# An antibody Fv against a Micromonospora sigma factor

We started with an antibody Fv, its heavy and light variable domains set against the arginine-rich helices of a sigma factor from an unclassified Micromonospora. The target sequence may be just one domain of that protein.

The target: MTYEEFADMRLAPLLRYAVMLTGDPHQAQDLVQEAMVRVQLNWRRVARADSPERYVRRMLTNLAQWVAQHPGQVNPVR

The starting design: VH: EVKLEESGGGLVQPGGSMKLSCAASGFAFLLDPMDWVRQSPEKGLEWVAEIYIIDDEIAIHYAESVKGRFTVSRDDSKSSVYLQMNSLRAEDTGIYYCSGINYLYWGQGTLVTVSA VL: QVVLTQSPGIMSASPGEKVTITCSASSSDSYIYWFQQKPGTSPKLWIYSHTQLVSGVPARFRGSGSGTSYSLTISRMEAEDAATYYCQQQSPDTVTFGGGTKLEIK

Predicted starting complex, target first:
């Protein structure tokens, strides 16, 4: 499965998950964009996980927790 | 802001040992995967090793040229990755970089010189 | 064993010229990345996943290719683009860099 195929199928569910984590649709979009850039950068490893979607959900949870502890920090890739 | 800083390089004799450290700040739990890359005038950029977490397990891979001599490790409580280098050879001479999040972030490098 | 062959090893270009640097891989099951490095500095990720520009990379840069043949193209050479460019292939358990292409301004 390619990164593009994964993103096409899973972006909407991942965004809904991020809204659940943050309670804020704008912050959720920022976190998903950060996560998906990292996933694309690292696709050769993510593609081999038992569940790539579960891997990304864990990344989103970690990012949301980090952002909550460091207000104002944004994705340095973008 | 993410910052990576290597340390521990220097002059060492062939057959000697050295341990490099890579300290991360800003995103300690966000710096996965981590890689060691070295550079010399003769060989250019050369991948050395990777360490990452997938499916709640640590995965580690080495370049064939260093397998059995180098060991990578991580200490998440110190936001650090290490490279233990044993049985050093002249061809291991170079600038050693740590790099994070699949090469998005790089340290400034630390010079390792293996010379008699 | 994976081999990456970059071509050319050294080249010069005048301001405004189109520049093409090629990277030939021994395997098609690979992810190709490009790096820019200037003397005395660390490499910088420039292009990832064959075609994606890192944020802040000028739009005159383009990554292209498929299978075993990939290219980095600069549509119009600028003085600041003088650097060494490396391609990199990422396989499941191995990472390989090309030998580099030194790009000089005329």
């Amino acid at each position: 499965m390619t990164y593009e195929e994964f993103a096409d199928m899973r972006l909407a569910p991942l965004l809904r998950y991020a809204v659940m984590l943050t309670g804020d649709p704008h912050q959720a979009q920022d976190l998903v964009q950060e996560a998906m850039v990292r996933v694309q950068l690292n696709w050769r490893r993510v593609a081999r996980a038992d569940s790539p979607e579960r891997y990304v959900r864990r990344m989103l949870t970690n990012l949301a927790q980090w952002v909550a502890q460091h207000p104002g920090q944004v994705n340095p890739v973008r | 802001e993410v910052k990576l800083e290597e340390s521990g390089g220097g002059l060492v004799q062939p057959g000697g040992s050295m341990k490099l450290s890579c300290a991360a700040s800003g995103f300690a739990f966000l710096l996965d995967p981590m890689d060691w890359v070295r550079q010399s005038p003769e060989k250019g950029l050369e991948w050395v090793a990777e360490i990452y977490i997938i499916d709640d397990e640590i995965a580690i891979h080495y370049a064939e040229s260093v397998k059995g001599r180098f060991t990578v490790s991580r200490d998440d409580s110190k936001s650090s990755v290490y490279l233990q280098m044993n049985s050093l050879r002249a061809e291991d001479t170079g600038i050693y970089y740590c790099s994070g999040i699949n090469y998005l972030y790089w340290g400034q490098g630390t010079l390792v010189t293996v010379s008699a | 064993q994976v081999v990456l062959t970059q071509s050319p090893g050294i080249m010069s270009a005048s301001p405004g010229e189109k520049v093409t640097i090629t990277c030939s891989a021994s395997s098609s099951d690979s992810y190709i990345y490009w790096f820019q490095q200037k003397p005395g500095t660390s490499p910088k990720l420039w292009i990832y996943s064959h075609t994606q520009l890192v944020s802040g990379v000028p739009a005159r840069f383009r990554g292209s290719g498929s299978g075993t043949s990939y290219s980095l193209t600069i549509s119009r050479m600028e003085a600041e683009d003088a650097a060494t460019y490396y391609c990199q292939q990422q396989s499941p358990d191995t990472v390989t860099f090309g030998g580099g292409t030194k790009l000089e301004i005329k």

Every structure and binding effect here was a computed estimate, and only experiments could confirm it. Numbering runs sequentially along each chain. I will always label the antibody's residues heavy or light; all others belong to the target.

At the center, heavy Asp35 formed a salt bridge with target Arg45, and heavy Glu50 with both Arg44 and Arg45. Heavy Asn102, light Tyr33 and light Ser49 hydrogen-bonded to the backbone around Gln40 and Leu41. Off to the side, heavy CDR1 lay against Asn62, Leu63 and Trp66. Each variant was made from the running best, initially this design, and compared with it.

## Around Leu41 and the arginine cluster

The heavy Ile54→Trp variant brought no predicted gain and no loss. In heavy CDR2, the isoleucine had rested on target Ala49, and the larger indole also reached Arg54 and Tyr55. But the pose shifted. Salt bridges appeared elsewhere, while heavy Asp55 lost its hold on Ala49 and the Asp50 backbone. The gains and losses may have canceled, and the edit was not kept.

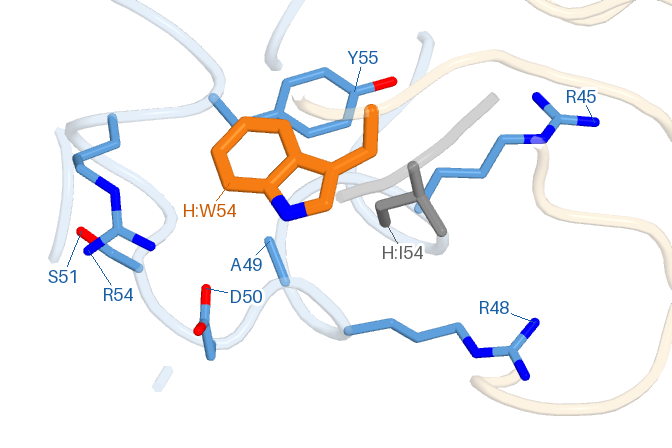
Heavy Ile54→Trp near target Ala49, Arg54 and Tyr55, with the old side chain gray, the new one orange and target residues blue. In every panel, a dashed line is a polar contact in that particular model; the description keeps to bonds found in a majority of the models.

For heavy Pro33→Leu with light Tyr33→Phe, the computed call was worse. The proline, in heavy CDR1, had packed against target Asn42 and Arg45, and the tyrosine, in light CDR1, had hydrogen-bonded to the Leu41 backbone. Phenylalanine lacks the tyrosine's hydroxyl, and leucine is bulkier and less rigid than proline. The variant could not be placed reliably on the target, so either edit could have been responsible.

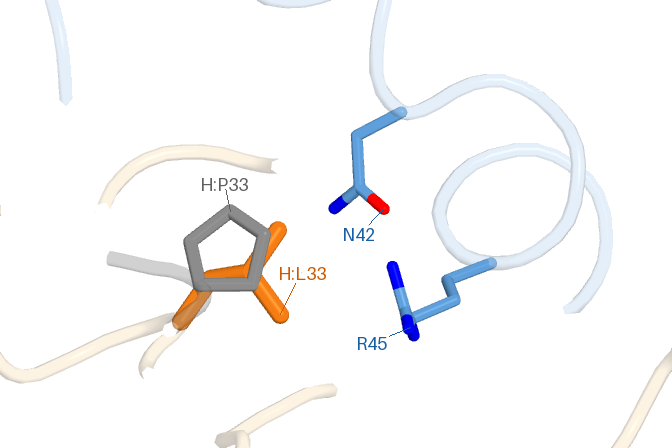
Heavy Pro33→Leu beside target Asn42 and Arg45.

After heavy Leu104→Glu, the binder was expected to bind as before. Both side chains packed on target Leu41 from heavy CDR3. Heavy Tyr105 gained a hydrogen bond to the Val77 backbone, and heavy Leu30 left Leu63. An acid might seem attractive against so many arginines, but this one found no salt bridge, and we kept the leucine.

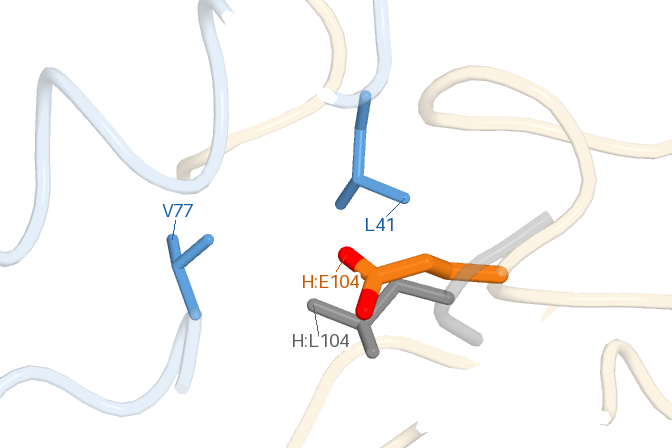
Heavy Leu104→Glu with target Leu41 and Val77.

Upon heavy Tyr52→Leu, the complex was predicted to form less readily. This CDR2 tyrosine had packed against target Arg45 and hydrogen-bonded to Arg48. Leucine still touched Arg45 but could not make that bond, and the backbone of light Pro92 also let go of Arg44. A flat ring with a polar tip probably suited these arginines better than a branched hydrocarbon.

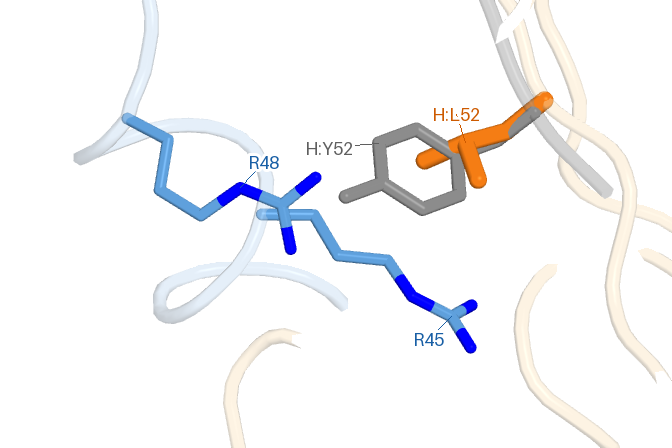
Heavy Tyr52→Leu next to target Arg45 and Arg48.

The variant combining heavy Leu30→Gly, heavy Pro33→Arg and heavy Glu50→Asn was dropped, with far worse predicted binding. No trustworthy pose emerged, so we can only reason from the old contacts. Glycine removed the side chain that had touched target Leu63, asparagine removed the charge paired with Arg44 and Arg45, and arginine put a positive charge where proline had met Arg45. Electrostatics was a plausible cause, though no edit was tested alone.

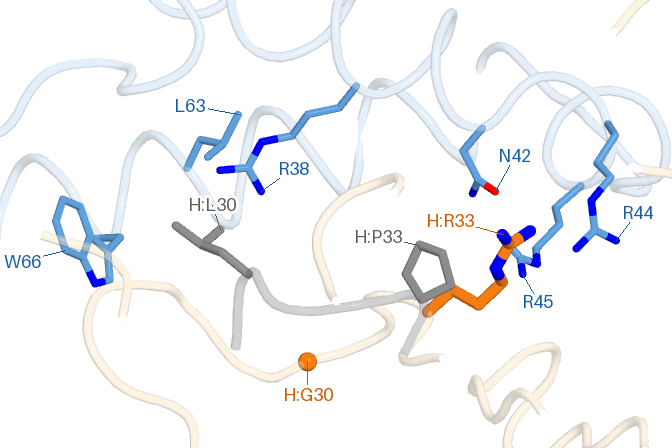
Heavy Pro33→Arg and heavy Leu30→Gly laid onto the earlier design's pose, near target Asn42, Arg45, Leu63 and Trp66.

For heavy Leu30→Gln, heavy Asp35→Tyr and light Tyr48→His together, the computed call was far worse. Again the pose was uncertain. Heavy Leu30 had packed on target Leu63, heavy Asp35 had paired with Arg45, and light Tyr48, a framework residue, had covered Gln40 and Leu41. Like the previous variant, this one removed an acid facing Arg45. That is suggestive, but both also changed heavy Leu30, so the blame stayed unassigned.

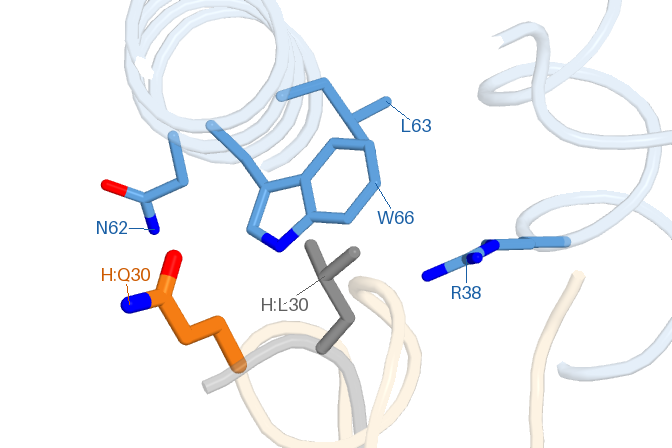
Heavy Leu30→Gln near target Arg38, Asn62, Leu63 and Trp66.

## Light CDR3 and the flanks of the site

After light Val95→Ile, the binder was expected to bind more tightly, and this became the running best. The valine, in light CDR3, had only grazed target Arg44. Isoleucine, one carbon larger, brushed both Arg44 and Arg45, while heavy Ala28 gained packing on Trp66. Perhaps it filled a little space beside the arginines, but such faint contacts did not fully explain the gain.

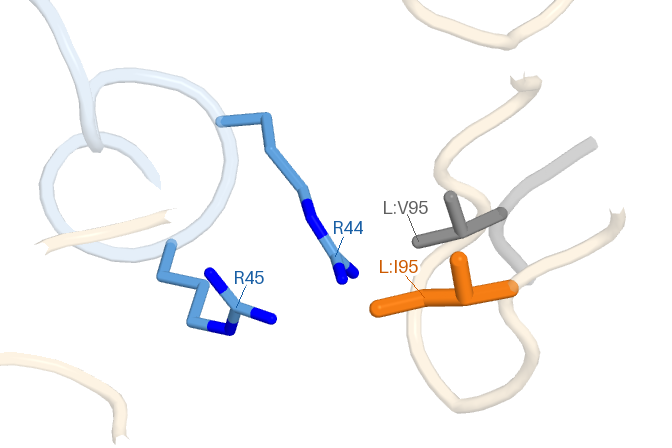
Light Val95→Ile beside target Arg44 and Arg45.

Upon heavy Ala28→Pro, heavy Ile101→Thr and light Pro92→Ser, the complex was predicted to form more readily, and all three were carried forward. Heavy Ala28 had touched target Trp66 and made a backbone hydrogen bond to Arg38. The proline gave up that bond but packed on both Leu63 and Trp66, a hydrophobic patch suited to its ring. Heavy Thr101 kept the isoleucine's packing on Arg38. The backbone of light Ser92 bonded to Arg44 and Arg48, where the running best's proline had held only Arg44. Light Gln52 also settled against Gln40. The credit belonged to the set as a whole.

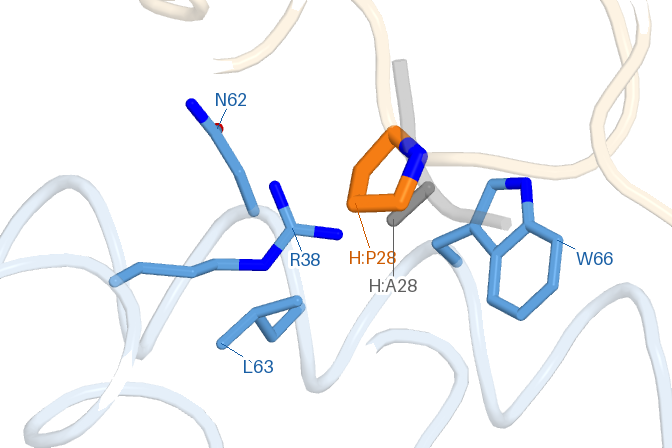
Heavy Ala28→Pro among target Arg38, Asn62, Leu63 and Trp66.

The light Gln52→Thr variant came out even in predicted binding and was set aside. In light CDR2, packing against target Gln40 gave way to a hydrogen bond with the same residue, and heavy Tyr105 picked up Pro76. Apparently either polar side chain served here.

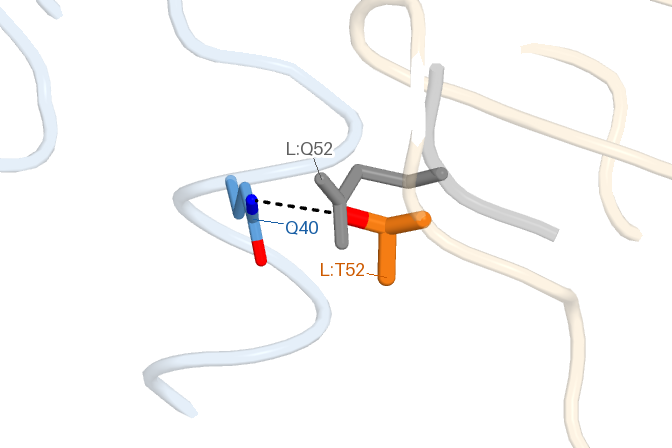
Light Gln52→Thr facing target Gln40.

For heavy Leu31→Asp, heavy Asp32→His and light Ser49→Tyr, the computed call was no difference. Heavy Asp31 turned packing on target Arg58 into a salt bridge and hydrogen-bonded to Asn62. Heavy His32 traded a salt bridge with Arg38 for a hydrogen bond and packing. Light Tyr49 gave up the serine's bond to the Gln40 backbone, packed on Tyr3, Gln40 and Trp43, and bonded to Glu4 and the Tyr3 backbone. Meanwhile, heavy Thr101 lost its packing on Arg38, and light Gln90 its packing on Arg44. The footprint spread without a net benefit, and none of these edits was kept.

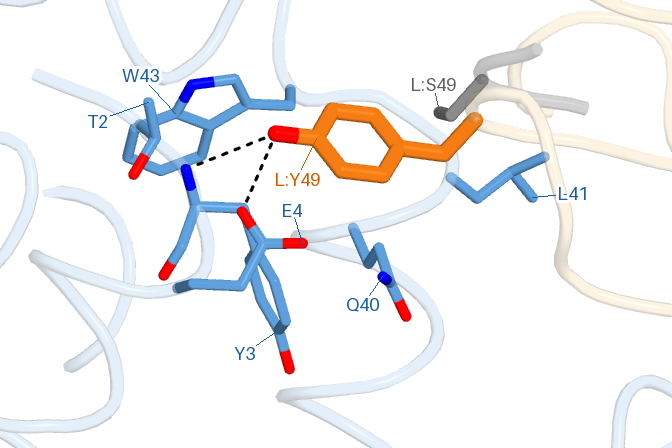
Light Ser49→Tyr with target Tyr3, Glu4, Gln40 and Trp43.

After heavy Gly26→Ser, the binder was expected to bind much as before, so the glycine stayed. It had only skimmed target Trp66 and Gln73, and serine made no lasting contact. Heavy CDR1 rearranged its contacts: heavy Pro28 left Leu63 and Trp66, while heavy Phe29 found Asn62 and heavy Leu30 found Arg38. This loop seemed to have more than one comparable way to sit.

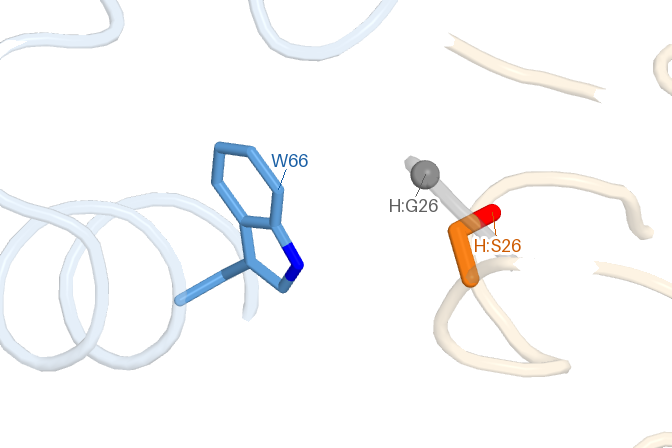
Heavy Gly26→Ser near target Trp66.

## From heavy CDR2 and CDR3 across to the light chain

Upon heavy Ile54→Pro with heavy Asn102→Ser, the complex was predicted to form more readily, giving a new running best. The isoleucine had packed on target Arg48 and Ala49. Proline instead met Tyr55, and its backbone hydrogen-bonded to Arg58. Tryptophan had also reached Tyr55 without benefit, so any contribution from proline may have come through the loop's shape. In heavy CDR3, serine lost the asparagine's bond to Arg45, but kept the bond to the Leu41 backbone and nestled against Leu41 and Asn42. Neither edit was tried alone.

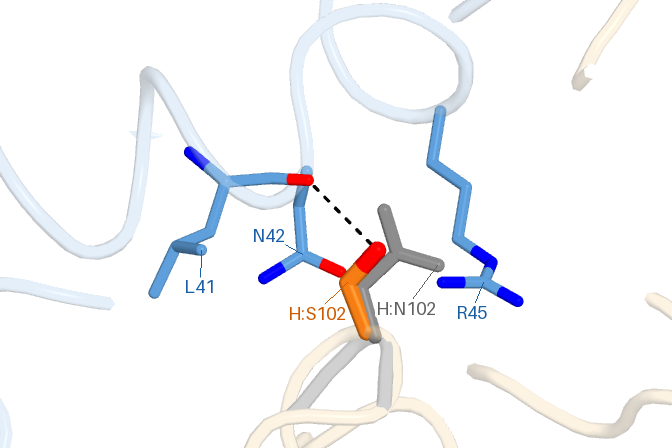
Heavy Asn102→Ser beside target Leu41, Asn42 and Arg45.

The heavy Ser102→Asp variant was dropped, because it was modelled to bind worse. Aspartate did gain a salt bridge with target Arg45 and a bond to the Asn42 backbone. But the serine's bond to the Leu41 backbone disappeared, as did light Ser49's bond to Gln40 and some nearby packing. Serine and asparagine can both donate a hydrogen bond to a backbone carbonyl, whereas charged aspartate cannot. With heavy Asp35 and heavy Glu50 already serving Arg45, a donor was probably worth more here than another acid.

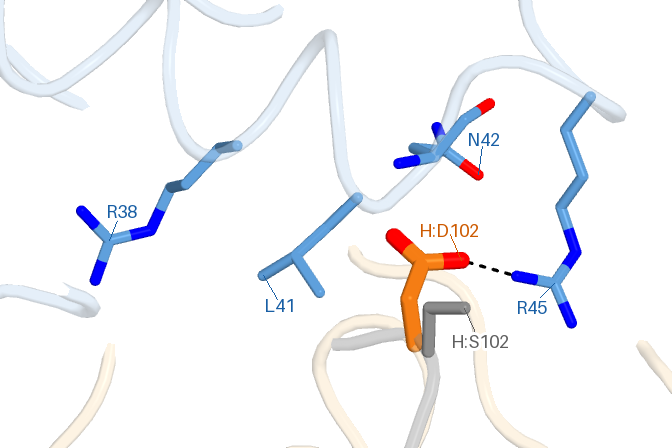
Heavy Ser102→Asp among target Arg38, Leu41, Asn42 and Arg45.

For heavy Pro28→Trp, heavy Tyr103→Gln and light Tyr48→Asn, the computed call was far worse. Heavy Pro28 had packed on target Arg38 and Trp66, while tryptophan scarcely reached Arg38. Heavy Gln103 lost the tyrosine's faint touch on Arg45. Light Asn48 kept Leu41 but lost Gln40, and light Ser49's backbone bond went too. New packing by heavy Phe27 and heavy Leu31 evidently did not compensate. Both variants that replaced light Tyr48 fared very poorly, although each carried other edits.

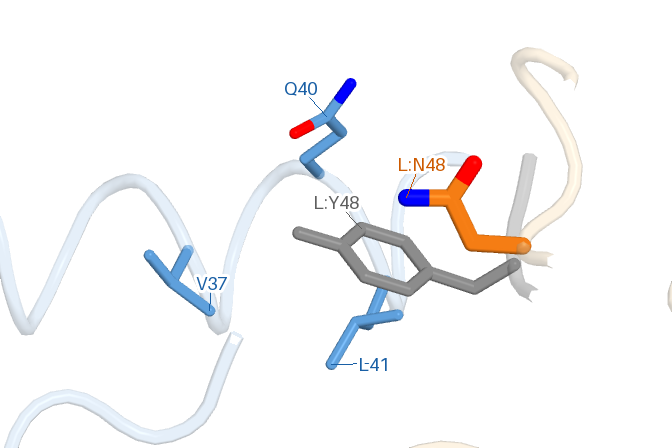
Light Tyr48→Asn near target Val37, Gln40 and Leu41.

After heavy Tyr52→Trp, the binder was expected to bind more loosely. Tryptophan kept the packing on target Arg45 and added Tyr55, but heavy Pro54 lost Tyr55 and heavy Pro33 lost Asn42, despite some gains farther out. The larger ring may have crowded its neighbors. Since leucine had also done worse, tyrosine's size and shape seemed the best fit of the three.

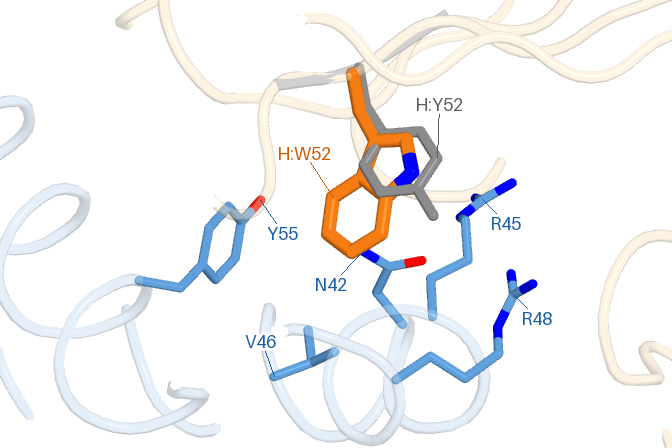
Heavy Tyr52→Trp with target Asn42, Arg45, Arg48 and Tyr55.

Upon light Tyr31→Ser, the complex was predicted to form about as readily, and the running best stood. The tyrosine, in light CDR1, had packed on target Trp43 and Arg44. Serine held neither, and light Ser49 lost its bond to the Gln40 backbone. The contacts did not explain why these losses cost so little.

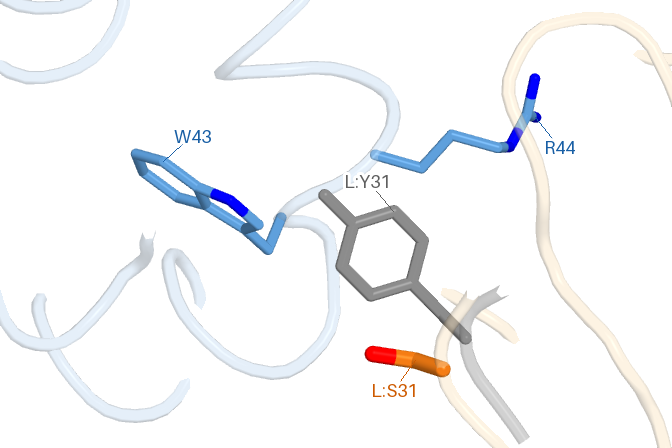
Light Tyr31→Ser next to target Trp43 and Arg44.

## What this target wants

The overall best design carried heavy Ala28→Pro, heavy Ile54→Pro, heavy Ile101→Thr, heavy Asn102→Ser, light Pro92→Ser and light Val95→Ile. Its predicted binding was far better than the starting design's, and its interface was modelled with confidence.

Its sequence: VH: EVKLEESGGGLVQPGGSMKLSCAASGFPFLLDPMDWVRQSPEKGLEWVAEIYIPDDEIAIHYAESVKGRFTVSRDDSKSSVYLQMNSLRAEDTGIYYCSGTSYLYWGQGTLVTVSA VL: QVVLTQSPGIMSASPGEKVTITCSASSSDSYIYWFQQKPGTSPKLWIYSHTQLVSGVPARFRGSGSGTSYSLTISRMEAEDAATYYCQQQSSDTITFGGGTKLEIK

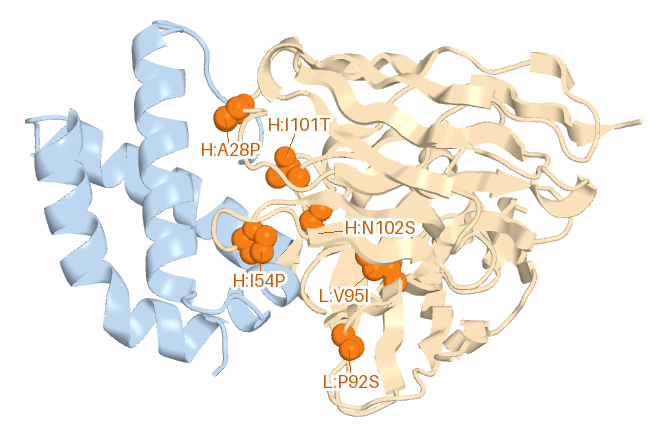
The whole final complex, with the target pale blue, the binder pale orange and the side chains that differ from the start as orange spheres.

The predictions favored a binder built around target Arg44 and Arg45, with acids at heavy 35 and 50, tyrosine at heavy 52 and isoleucine at light 95. The acids and heavy Pro33 were only changed in combinations, so the case for each was indirect. Farther out, heavy Asp55, heavy Asp56 and light Asp93 paired with Arg54, Arg58 and Arg48, respectively.

Along target Gln40 and Leu41, the favored designs offered neutral hydrogen-bond donors to the backbone, from heavy Ser102, light Tyr33 and light Ser49, with light Tyr48 packed alongside. Compact prolines at heavy 28 and 54 met Trp66 and Tyr55, though both arrived with other edits.

The predictions argued against stripping the central acids, putting an acid at heavy 102, or replacing heavy Tyr52 with leucine or tryptophan. The edits tried at heavy 26 and 104 and light 31 and 52 made little difference. Above all, the predictions favored a close fit around the arginines and the neighboring backbone over simply adding bulk or negative charge.